Engineer: The target is a RidA family protein from Burkholderiales, and the binder is a nanobody.

Target sequence: MNLTDNQLPFSKIRSTNGLVFLSGELPIPDAGPIPDGIAPQTNLTLERIDASLRTVGLSLADVVQVTVHLARAEDFAEFNATYRKHFQTPYPTRTTVVAQLLVPGARIEITVTAAARLETEAMSDAR

Starting nanobody: QLQLVESGGGLVQAGGSLRLSCTASGSADLMGWFRQGPGKEREFVASIIWGDGRKYYVDSVKGRFTISRDNAKNTLYLQMNSLKSEDTAVYYCAAIEGGYPPGRHHWGKGTRVTVSS

Here is the predicted structure of the unmutated complex.
Amino acid sequence: MNLTDNQLPFSKIRSTNGLVFLSGELPIPDAGPIPDGIAPQTNLTLERIDASLRTVGLSLADVVQVTVHLARAEDFAEFNATYRKHFQTPYPTRTTVVAQLLVPGARIEITVTAAARLETEAMSDAR
Amino acid sequence: QLQLVESGGGLVQAGGSLRLSCTASGSADLMGWFRQGPGKEREFVASIIWGDGRKYYVDSVKGRFTISRDNAKNTLYLQMNSLKSEDTAVYYCAAIEGGYPPGRHHWGKGTRVTVSS
């Protein structure tokens, strides 16, 4: 891929029909390395997702579907205990599986879909 | 690194108008405005998903504020009409960078809006 083609073929955020879709999120801090340990990585990933949702007037409370990719099966219990702190009933649907992640040091990647509130406006300009 | 530069803040009387601008140094998948009033937490104001043009507003500004963009200039605007004292805040431009690994969230330094009664 040459440097003049600087857009990858996916969007960070898309919306349609009252749903907001985020690309998979990773525990990338604003500065410094990916944190050590599954608990701080889970917290940071969900905090980044929440921050993204807040830019469209939503929060983690509006998430209806979650996909979790863990790098290691042995992280499940600690991941799950940490994850629980970010949600309240009714919980989103969730798939949790083991996968080889592409970013070195990442032990988790989380993808969510949220339900937009009814007053969200439709697109107004031409593309 | 993506940089955001806000302008257009100032002092205005209640009922007046201001237009804020935010110019990005590169592409973003979403740009929007947040504000922080005295003694308050930073709150969402309005945003545009850059690729599809969908706009979002917090309820307290609907009908008074209009968000818009100029794709050629990578510039986001906030037209603020019928301003109220409650709109007094530092207004921050925010952007979500696209790409992989997942891009960072970026904030401008803010521009102050003061609405006098």
């Amino acid at each position: 891929m040459n440097l003049t083609d600087n857009q990858l073929p996916f969007s960070k955020i898309r919306s349609t029909n009252g749903l907001v879709f985020l690309s998979g999120e990773l525990p990338i801090p604003d500065a410094g390395p990916i944190p050590d340990g599954i608990a701080p990585q889970t917290n940071l990933t969900l905090e980044r997702i929440d921050a993204s949702l807040r830019t469209v007037g939503l929060s983690l409370a509006d998430v209806v579907q979650v996909t979790v990719h863990l790098a290691r099966a042995e992280d499940f219990a600690e991941f799950n205990a940490t994850y629980r702190k970010h949600f309240q009933t009714p919980y989103p649907t969730r798939t949790t599986v083991v996968a080889q992640l592409l970013v070195p040091g990442a032990r988790i990647e989380i993808t969510v879909t949220a339900a937009a509130r009814l007053e969200t406006e439709a697109m107004s300009d031409a593309r | 690194q993506l940089q955001l530069v806000e302008s257009g803040g100032g002092l205005v009387q209640a009922g007046g108008s201001l237009r804020l601008s935010c110019t990005a140094s590169g592409s973003a998948d979403l740009m929007g405005w947040f504000r922080q009033g005295p003694g308050k937490e930073r709150e969402f104001v309005a945003s545009i998903i850059w690729g599809d043009g969908r706009k979002y507003y917090v309820d307290s500004v609907k009908g008074r504020f209009t968000i818009s963009r100029d794709n050629a200039k990578n510039t986001l605007y906030l037209q603020m009409n019928s301003l109220k004292s409650e709109d007094t805040a530092v207004y921050y431009c925010a952007a979500i960078e696209g790409g992989y690994p997942p891009g960072r969230h970026h904030w401008g330094k803010g521009t102050r809006v003061t609405v006098s009664s």

Where is the site?

Analyst: It spans strands, one face of a helix and nearby loops. Every structure and outcome here is predicted, with no binding measurements involved. Numbering runs sequentially along each chain, not by an antibody scheme.

Engineer: Does Gly51Ile with Arg104Glu make a better binder than the start?

Analyst: No, it is predicted to be poorer. In CDR3, Arg104 hydrogen-bonds to the backbone of target Pro29 and Asp30, whereas glutamate puts a like charge beside that aspartate. In CDR2, Ile51 gains contact with target Arg14. Repulsion may outweigh that gain, but the two effects aren't separated.

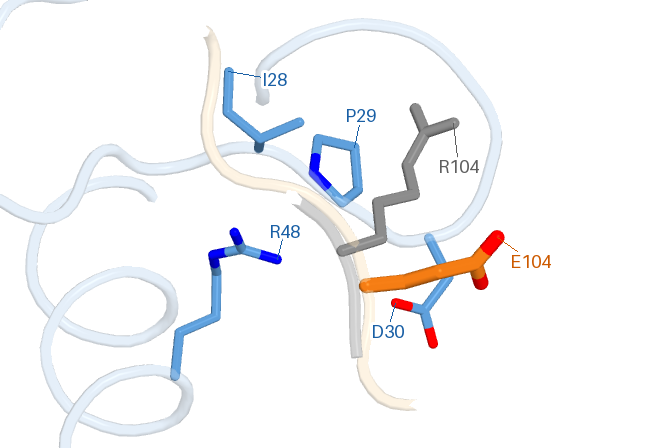
Arg104Glu, with the old side chain gray, the new one orange, and target Ile28, Pro29, Asp30 and Arg48 blue. Dashes in these pictures mark polar contacts in a single prediction; the discussion ignores those that don't recur across predictions.

Engineer: Would Gly99Trp bind better or worse than the start?

Analyst: Far worse, by prediction. Gly99 in CDR3 only grazes target Leu8 and Phe10, and the variant has no reliable placement. There is probably no room for an indole ring.

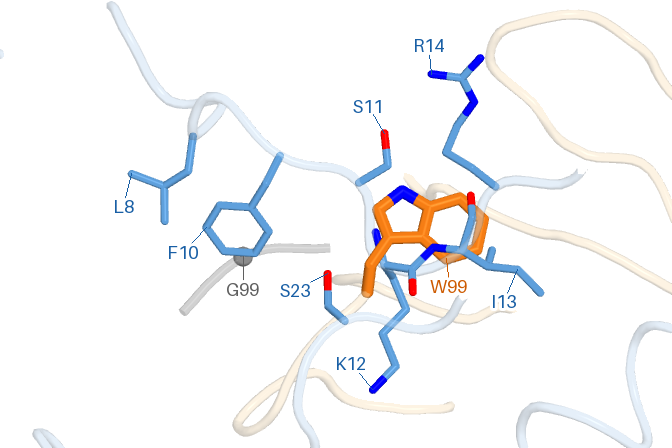
Gly99Trp laid onto the earlier pose, near target Leu8, Phe10 and Lys12.

Engineer: Does Ser47Tyr with Gly103Trp enhance binding?

Analyst: No, predicted binding falls sharply, leaving the pose uncertain. Binder Ser47 hydrogen-bonds to the backbone of target Thr55, and the binder's Gly103 backbone to target Arg48. Either large ring might crowd out these close approaches.

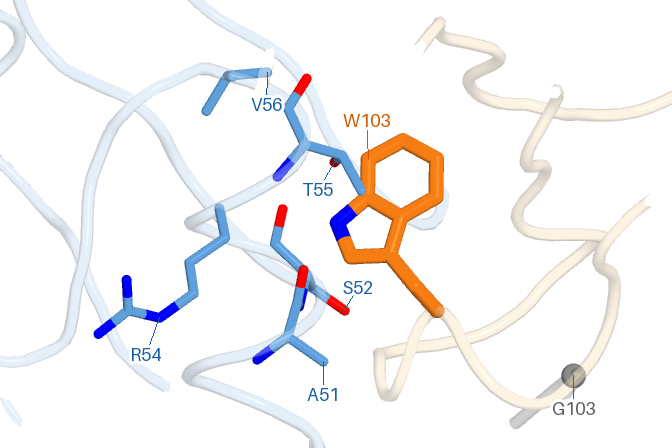
Gly103Trp laid onto the earlier pose, near target Ala51, Ser52 and Thr55.

Engineer: Does Pro102Ser bind more tightly than the start?

Analyst: Yes, it is modelled as tighter and becomes the current lead. The CDR3 proline rests against target Glu25 and Leu26, its backbone bonding to target Arg48. Serine hydrogen-bonds to both Glu25 and Arg48, so a hydroxyl seems to suit this charged patch.

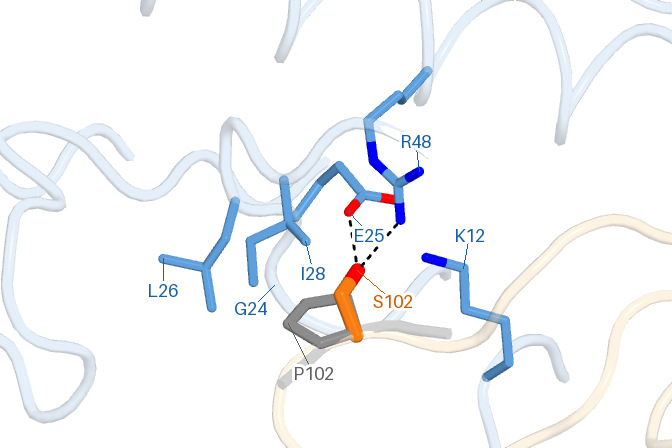
Pro102Ser beside target Glu25, Leu26, Ile28 and Arg48.

Engineer: Is the Arg54Gln variant a better binder than that lead?

Analyst: Yes, it is predicted to be better, and it carries forward. Arginine in CDR2 only skims target Ser15 and its surroundings, while glutamine settles against that serine, as binder Ile49 now does. A shorter, neutral side chain may fit more easily, although CDR3 loses two hydrogen bonds.

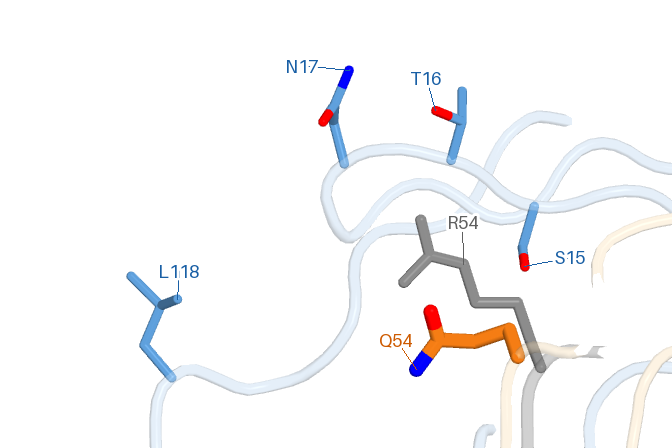
Arg54Gln near target Ser15, Thr16, Asn17 and Leu118.

Engineer: Would Gln54Ser with Gly103Ser bind better or worse?

Analyst: Better in the model, so both join the current lead. Binder Ser54 keeps little contact with target Ser15, but Ser103 meets target Lys12 and restores a backbone hydrogen bond to target Arg48. Neither substitution can take the credit alone.

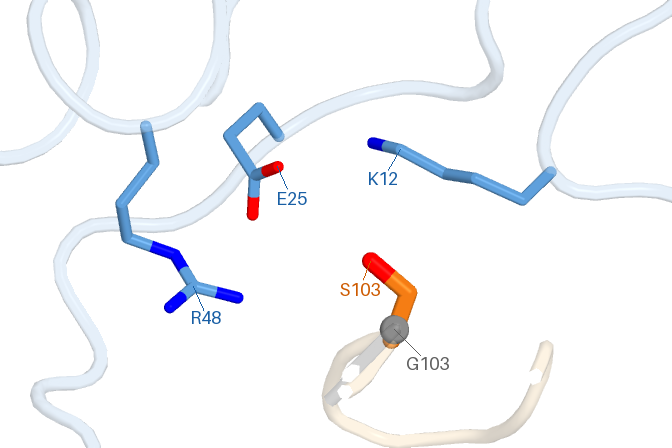
Gly103Ser among target Lys12, Glu25 and Arg48.

Engineer: Does Ser54Asn enhance binding?

Analyst: No, predicted binding is about the same, so serine stays. Asparagine turns a faint contact with target Ser15 into hydrogen bonds to its side chain and backbone. These may merely replace bonds to water.

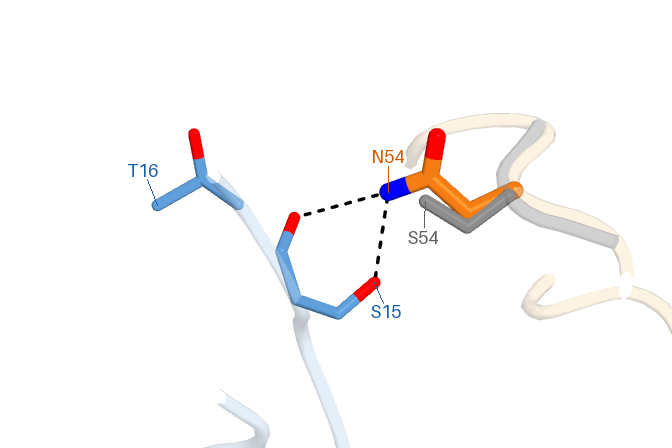
Ser54Asn beside target Ser15 and Thr16.

Engineer: Does Leu30Ser with Ile49Leu bind more tightly?

Analyst: No, it is expected to bind far less tightly. Leu30 in CDR1 lies against target Ile13 and Thr55, which serine hardly reaches. Binder Leu49 keeps isoleucine's partners, target Ile13, Arg14, Ser15 and Val56. Lost hydrophobic packing is the visible change, though leucine's different branching could also matter.

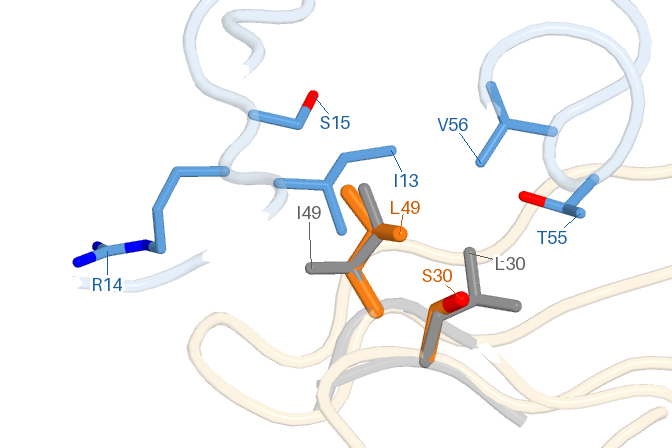
Ile49Leu and Leu30Ser against target Ile13, Arg14, Ser15, Thr55 and Val56.

Engineer: Is Ile49Gln with His105Leu a better binder?

Analyst: No, it is computed to be poorer. Binder Gln49 trades broad packing for a hydrogen bond to the backbone of target Ile13. In CDR3, Leu105 keeps contact with target Ala51 but loses histidine's hydrogen bond to target Ser52. The salt bridge from binder Asp52 to target Arg14 also goes, so several losses could contribute.

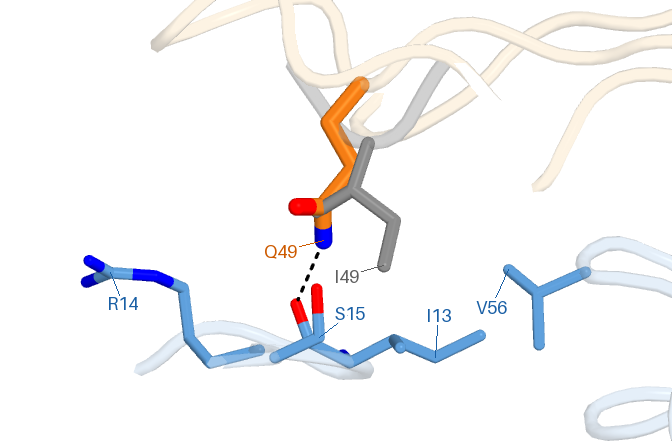
Ile49Gln beside target Ile13, Arg14, Ser15 and Val56.

Engineer: Would Asp52Tyr bind better or worse?

Analyst: Far worse, the prediction says, with no dependable pose. This CDR2 aspartate pairs with target Arg14 and hydrogen-bonds to the backbone of target Ser15. Tyrosine removes the charge and adds bulk, probably undoing an anchor.

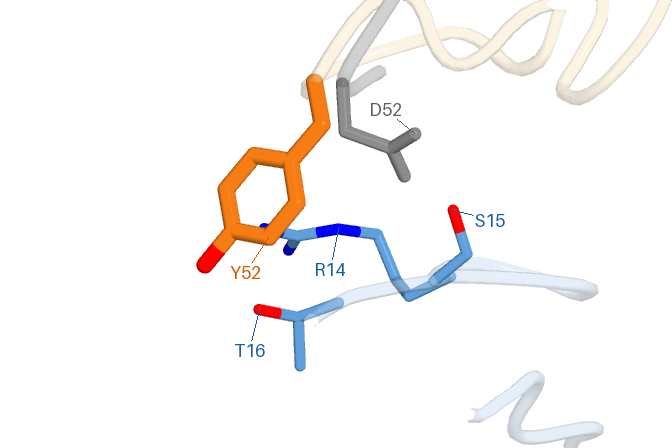
Asp52Tyr near target Arg14, Ser15 and Thr16.

Engineer: Does His105Gln enhance binding?

Analyst: No, modelled binding is essentially unaltered. Glutamine stays against target Ala51 and bonds to its backbone instead of to target Ser52. One polar contact apparently replaces another, and the current lead keeps histidine.

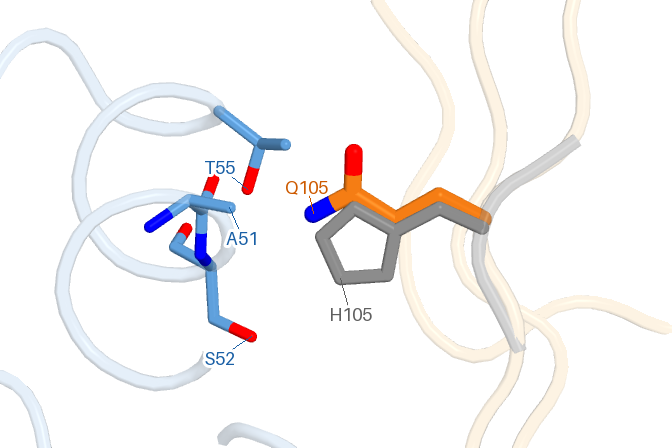
His105Gln beside target Ala51, Ser52 and Thr55.

Engineer: Does Tyr100Trp bind more tightly?

Analyst: No, about as tightly by prediction, so tyrosine stays. This CDR3 ring lies against target Leu3, Leu8 and Phe10. Tryptophan gives up the first but reaches target Leu102 and Val103, seemingly an even exchange of hydrophobic surface.

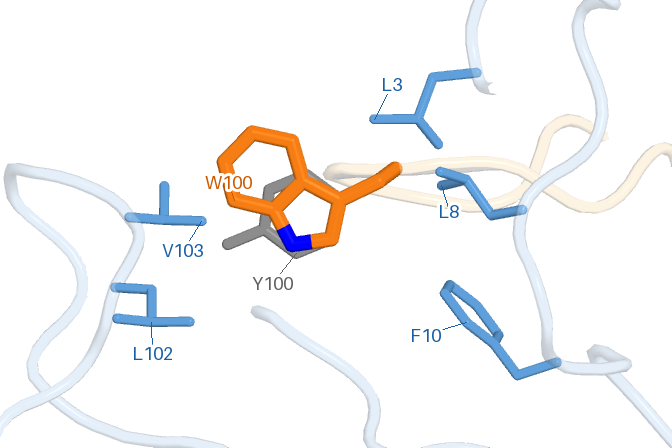
Tyr100Trp among target Leu3, Leu8, Phe10, Leu102 and Val103.

Engineer: Is Ile49Val a better binder?

Analyst: No, it is predicted to be on par and isn't kept. Valine loses target Val56 but still covers target Ile13, Arg14 and Ser15. A smaller beta-branched hydrophobe appears sufficient.

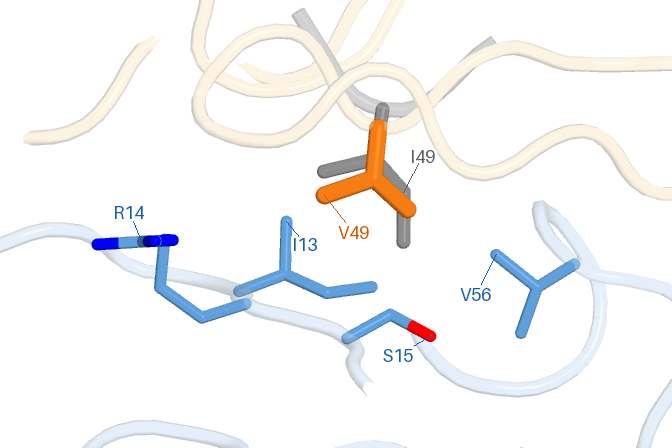
Ile49Val near target Ile13, Arg14, Ser15 and Val56.

Engineer: Would Asp52Lys with Ile96Phe bind better or worse?

Analyst: Far worse in the model, and no trustworthy pose emerges. Lysine would put a positive charge where aspartate pairs with target Arg14. Ile96 in CDR3 nestles among target Lys12, Ser52 and Thr55, where phenylalanine may be too large. Either could be responsible.

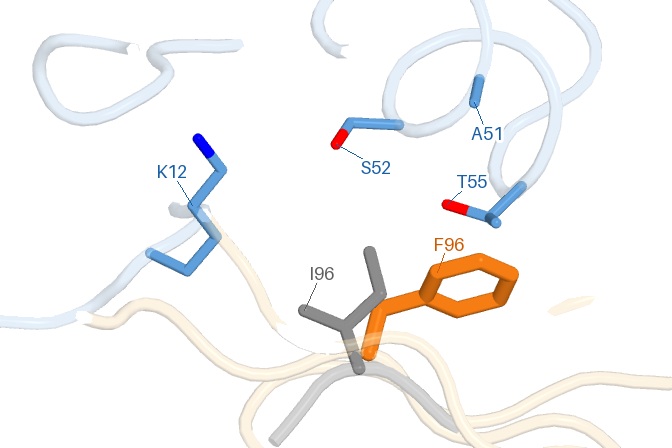
Ile96Phe laid onto the earlier pose, near target Lys12, Ala51, Ser52 and Thr55.

Engineer: Does Ile96His with Tyr100Lys enhance binding?

Analyst: No, it greatly reduces predicted binding, and the nanobody shifts. Of isoleucine's partners, histidine keeps only target Lys12. Binder Lys100 merely brushes target Gln7 and Phe10, losing tyrosine's packing. Both put more polar groups at packed positions, which plausibly loosens the fit.

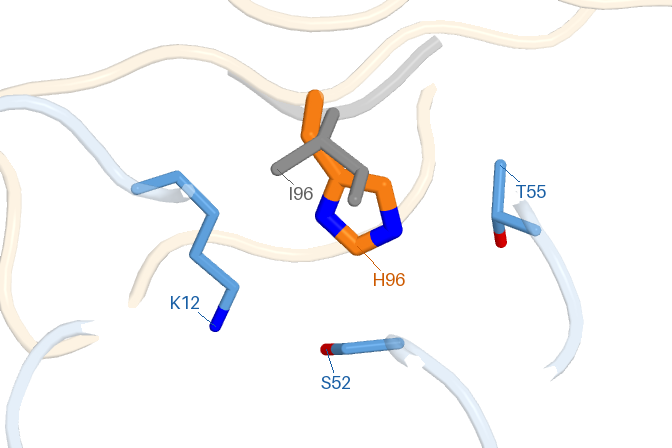
Ile96His near target Lys12, Ser52 and Thr55.

Engineer: Does Leu30Ser alone bind more tightly?

Analyst: No, it is computed to bind less tightly. Serine again gives up most of the packing against target Ile13 and Thr55. The drop is smaller than when Ile49Leu accompanies it, suggesting that leucine adds a cost in that pair, one its contacts don't explain.

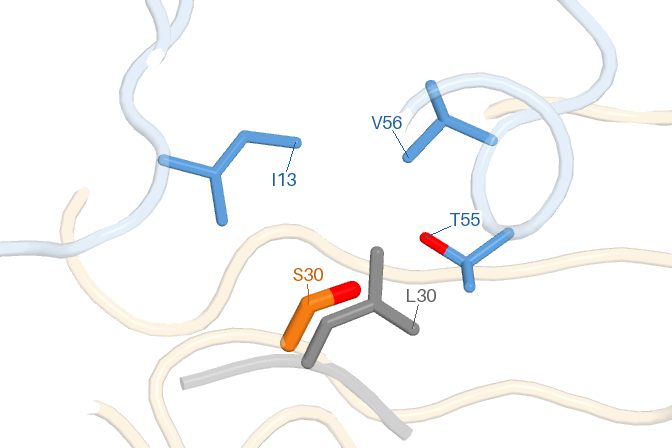
Leu30Ser near target Ile13, Thr55 and Val56.

Engineer: Is Glu97Asp a better binder?

Analyst: No, the prediction puts it level with the current lead, which stands. The shorter CDR3 side chain loses a hydrogen bond to target Asn6 and only grazes target Lys12, so that bond probably contributes little.

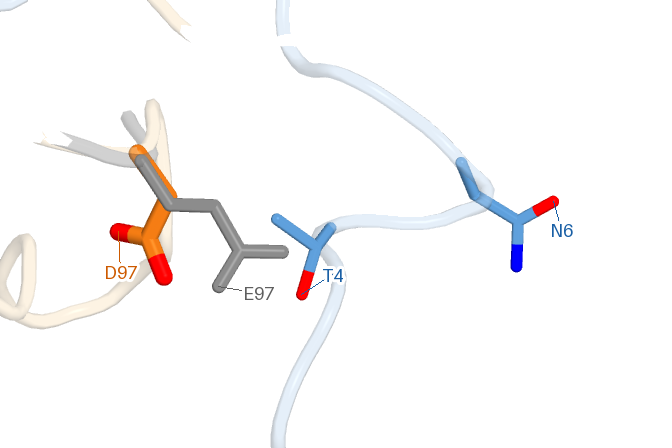
Glu97Asp near target Thr4 and Asn6.

Engineer: Would Ser54Arg bind better or worse?

Analyst: Far worse, as modelled. Serine lightly touches target Ser15, whereas arginine finds no steady partner. The pose moves, and binder Ile49 and Tyr56 lose their contacts with Ser15. As glutamine, serine and asparagine are all accommodated, arginine's length or charge is the likely problem.

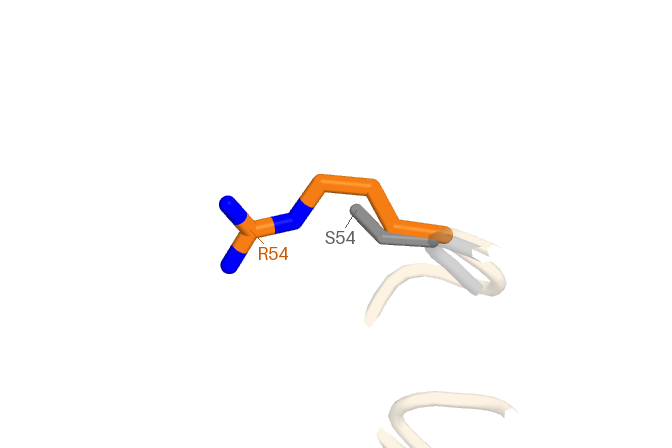
Ser54Arg, with the old binder laid onto the new pose and no target residue close enough to draw.

Engineer: Which design ranks highest overall?

Analyst: The one carrying Arg54Ser, Pro102Ser and Gly103Ser, which is predicted to bind far better than the start, with a confidently modelled interface.

Its sequence: QLQLVESGGGLVQAGGSLRLSCTASGSADLMGWFRQGPGKEREFVASIIWGDGSKYYVDSVKGRFTISRDNAKNTLYLQMNSLKSEDTAVYYCAAIEGGYPSSRHHWGKGTRVTVSS

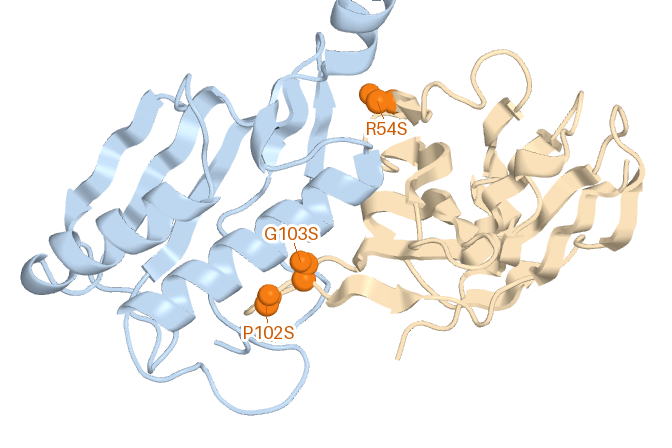
The final complex, with the target pale blue, the binder pale orange and the side chains that differ from the start as orange spheres.

Engineer: What does this target want from a binder?

Analyst: The predictions favor hydrophobic cover around target Ile13, Thr55 and Val56, from binder Leu30, Ile96 and isoleucine or valine at 49. Binder Phe34, Phe44 and Tyr56 also pack there, though no variant tests them. They favor binder Asp52 opposite target Arg14, and an aromatic ring at binder 100 against target Leu8 and Phe10.

Around that core, they favor neutral polar binder residues: serine at 102 and 103 beside target Arg48, serine or asparagine at 54, and histidine or glutamine at 105. They disfavor arginine at 54, tryptophan at 99, serine at 30 and losing the acid at 52. Large rings at 47, 96 or 103 and an acid at 104 also look unfavorable, though that evidence comes only from paired substitutions.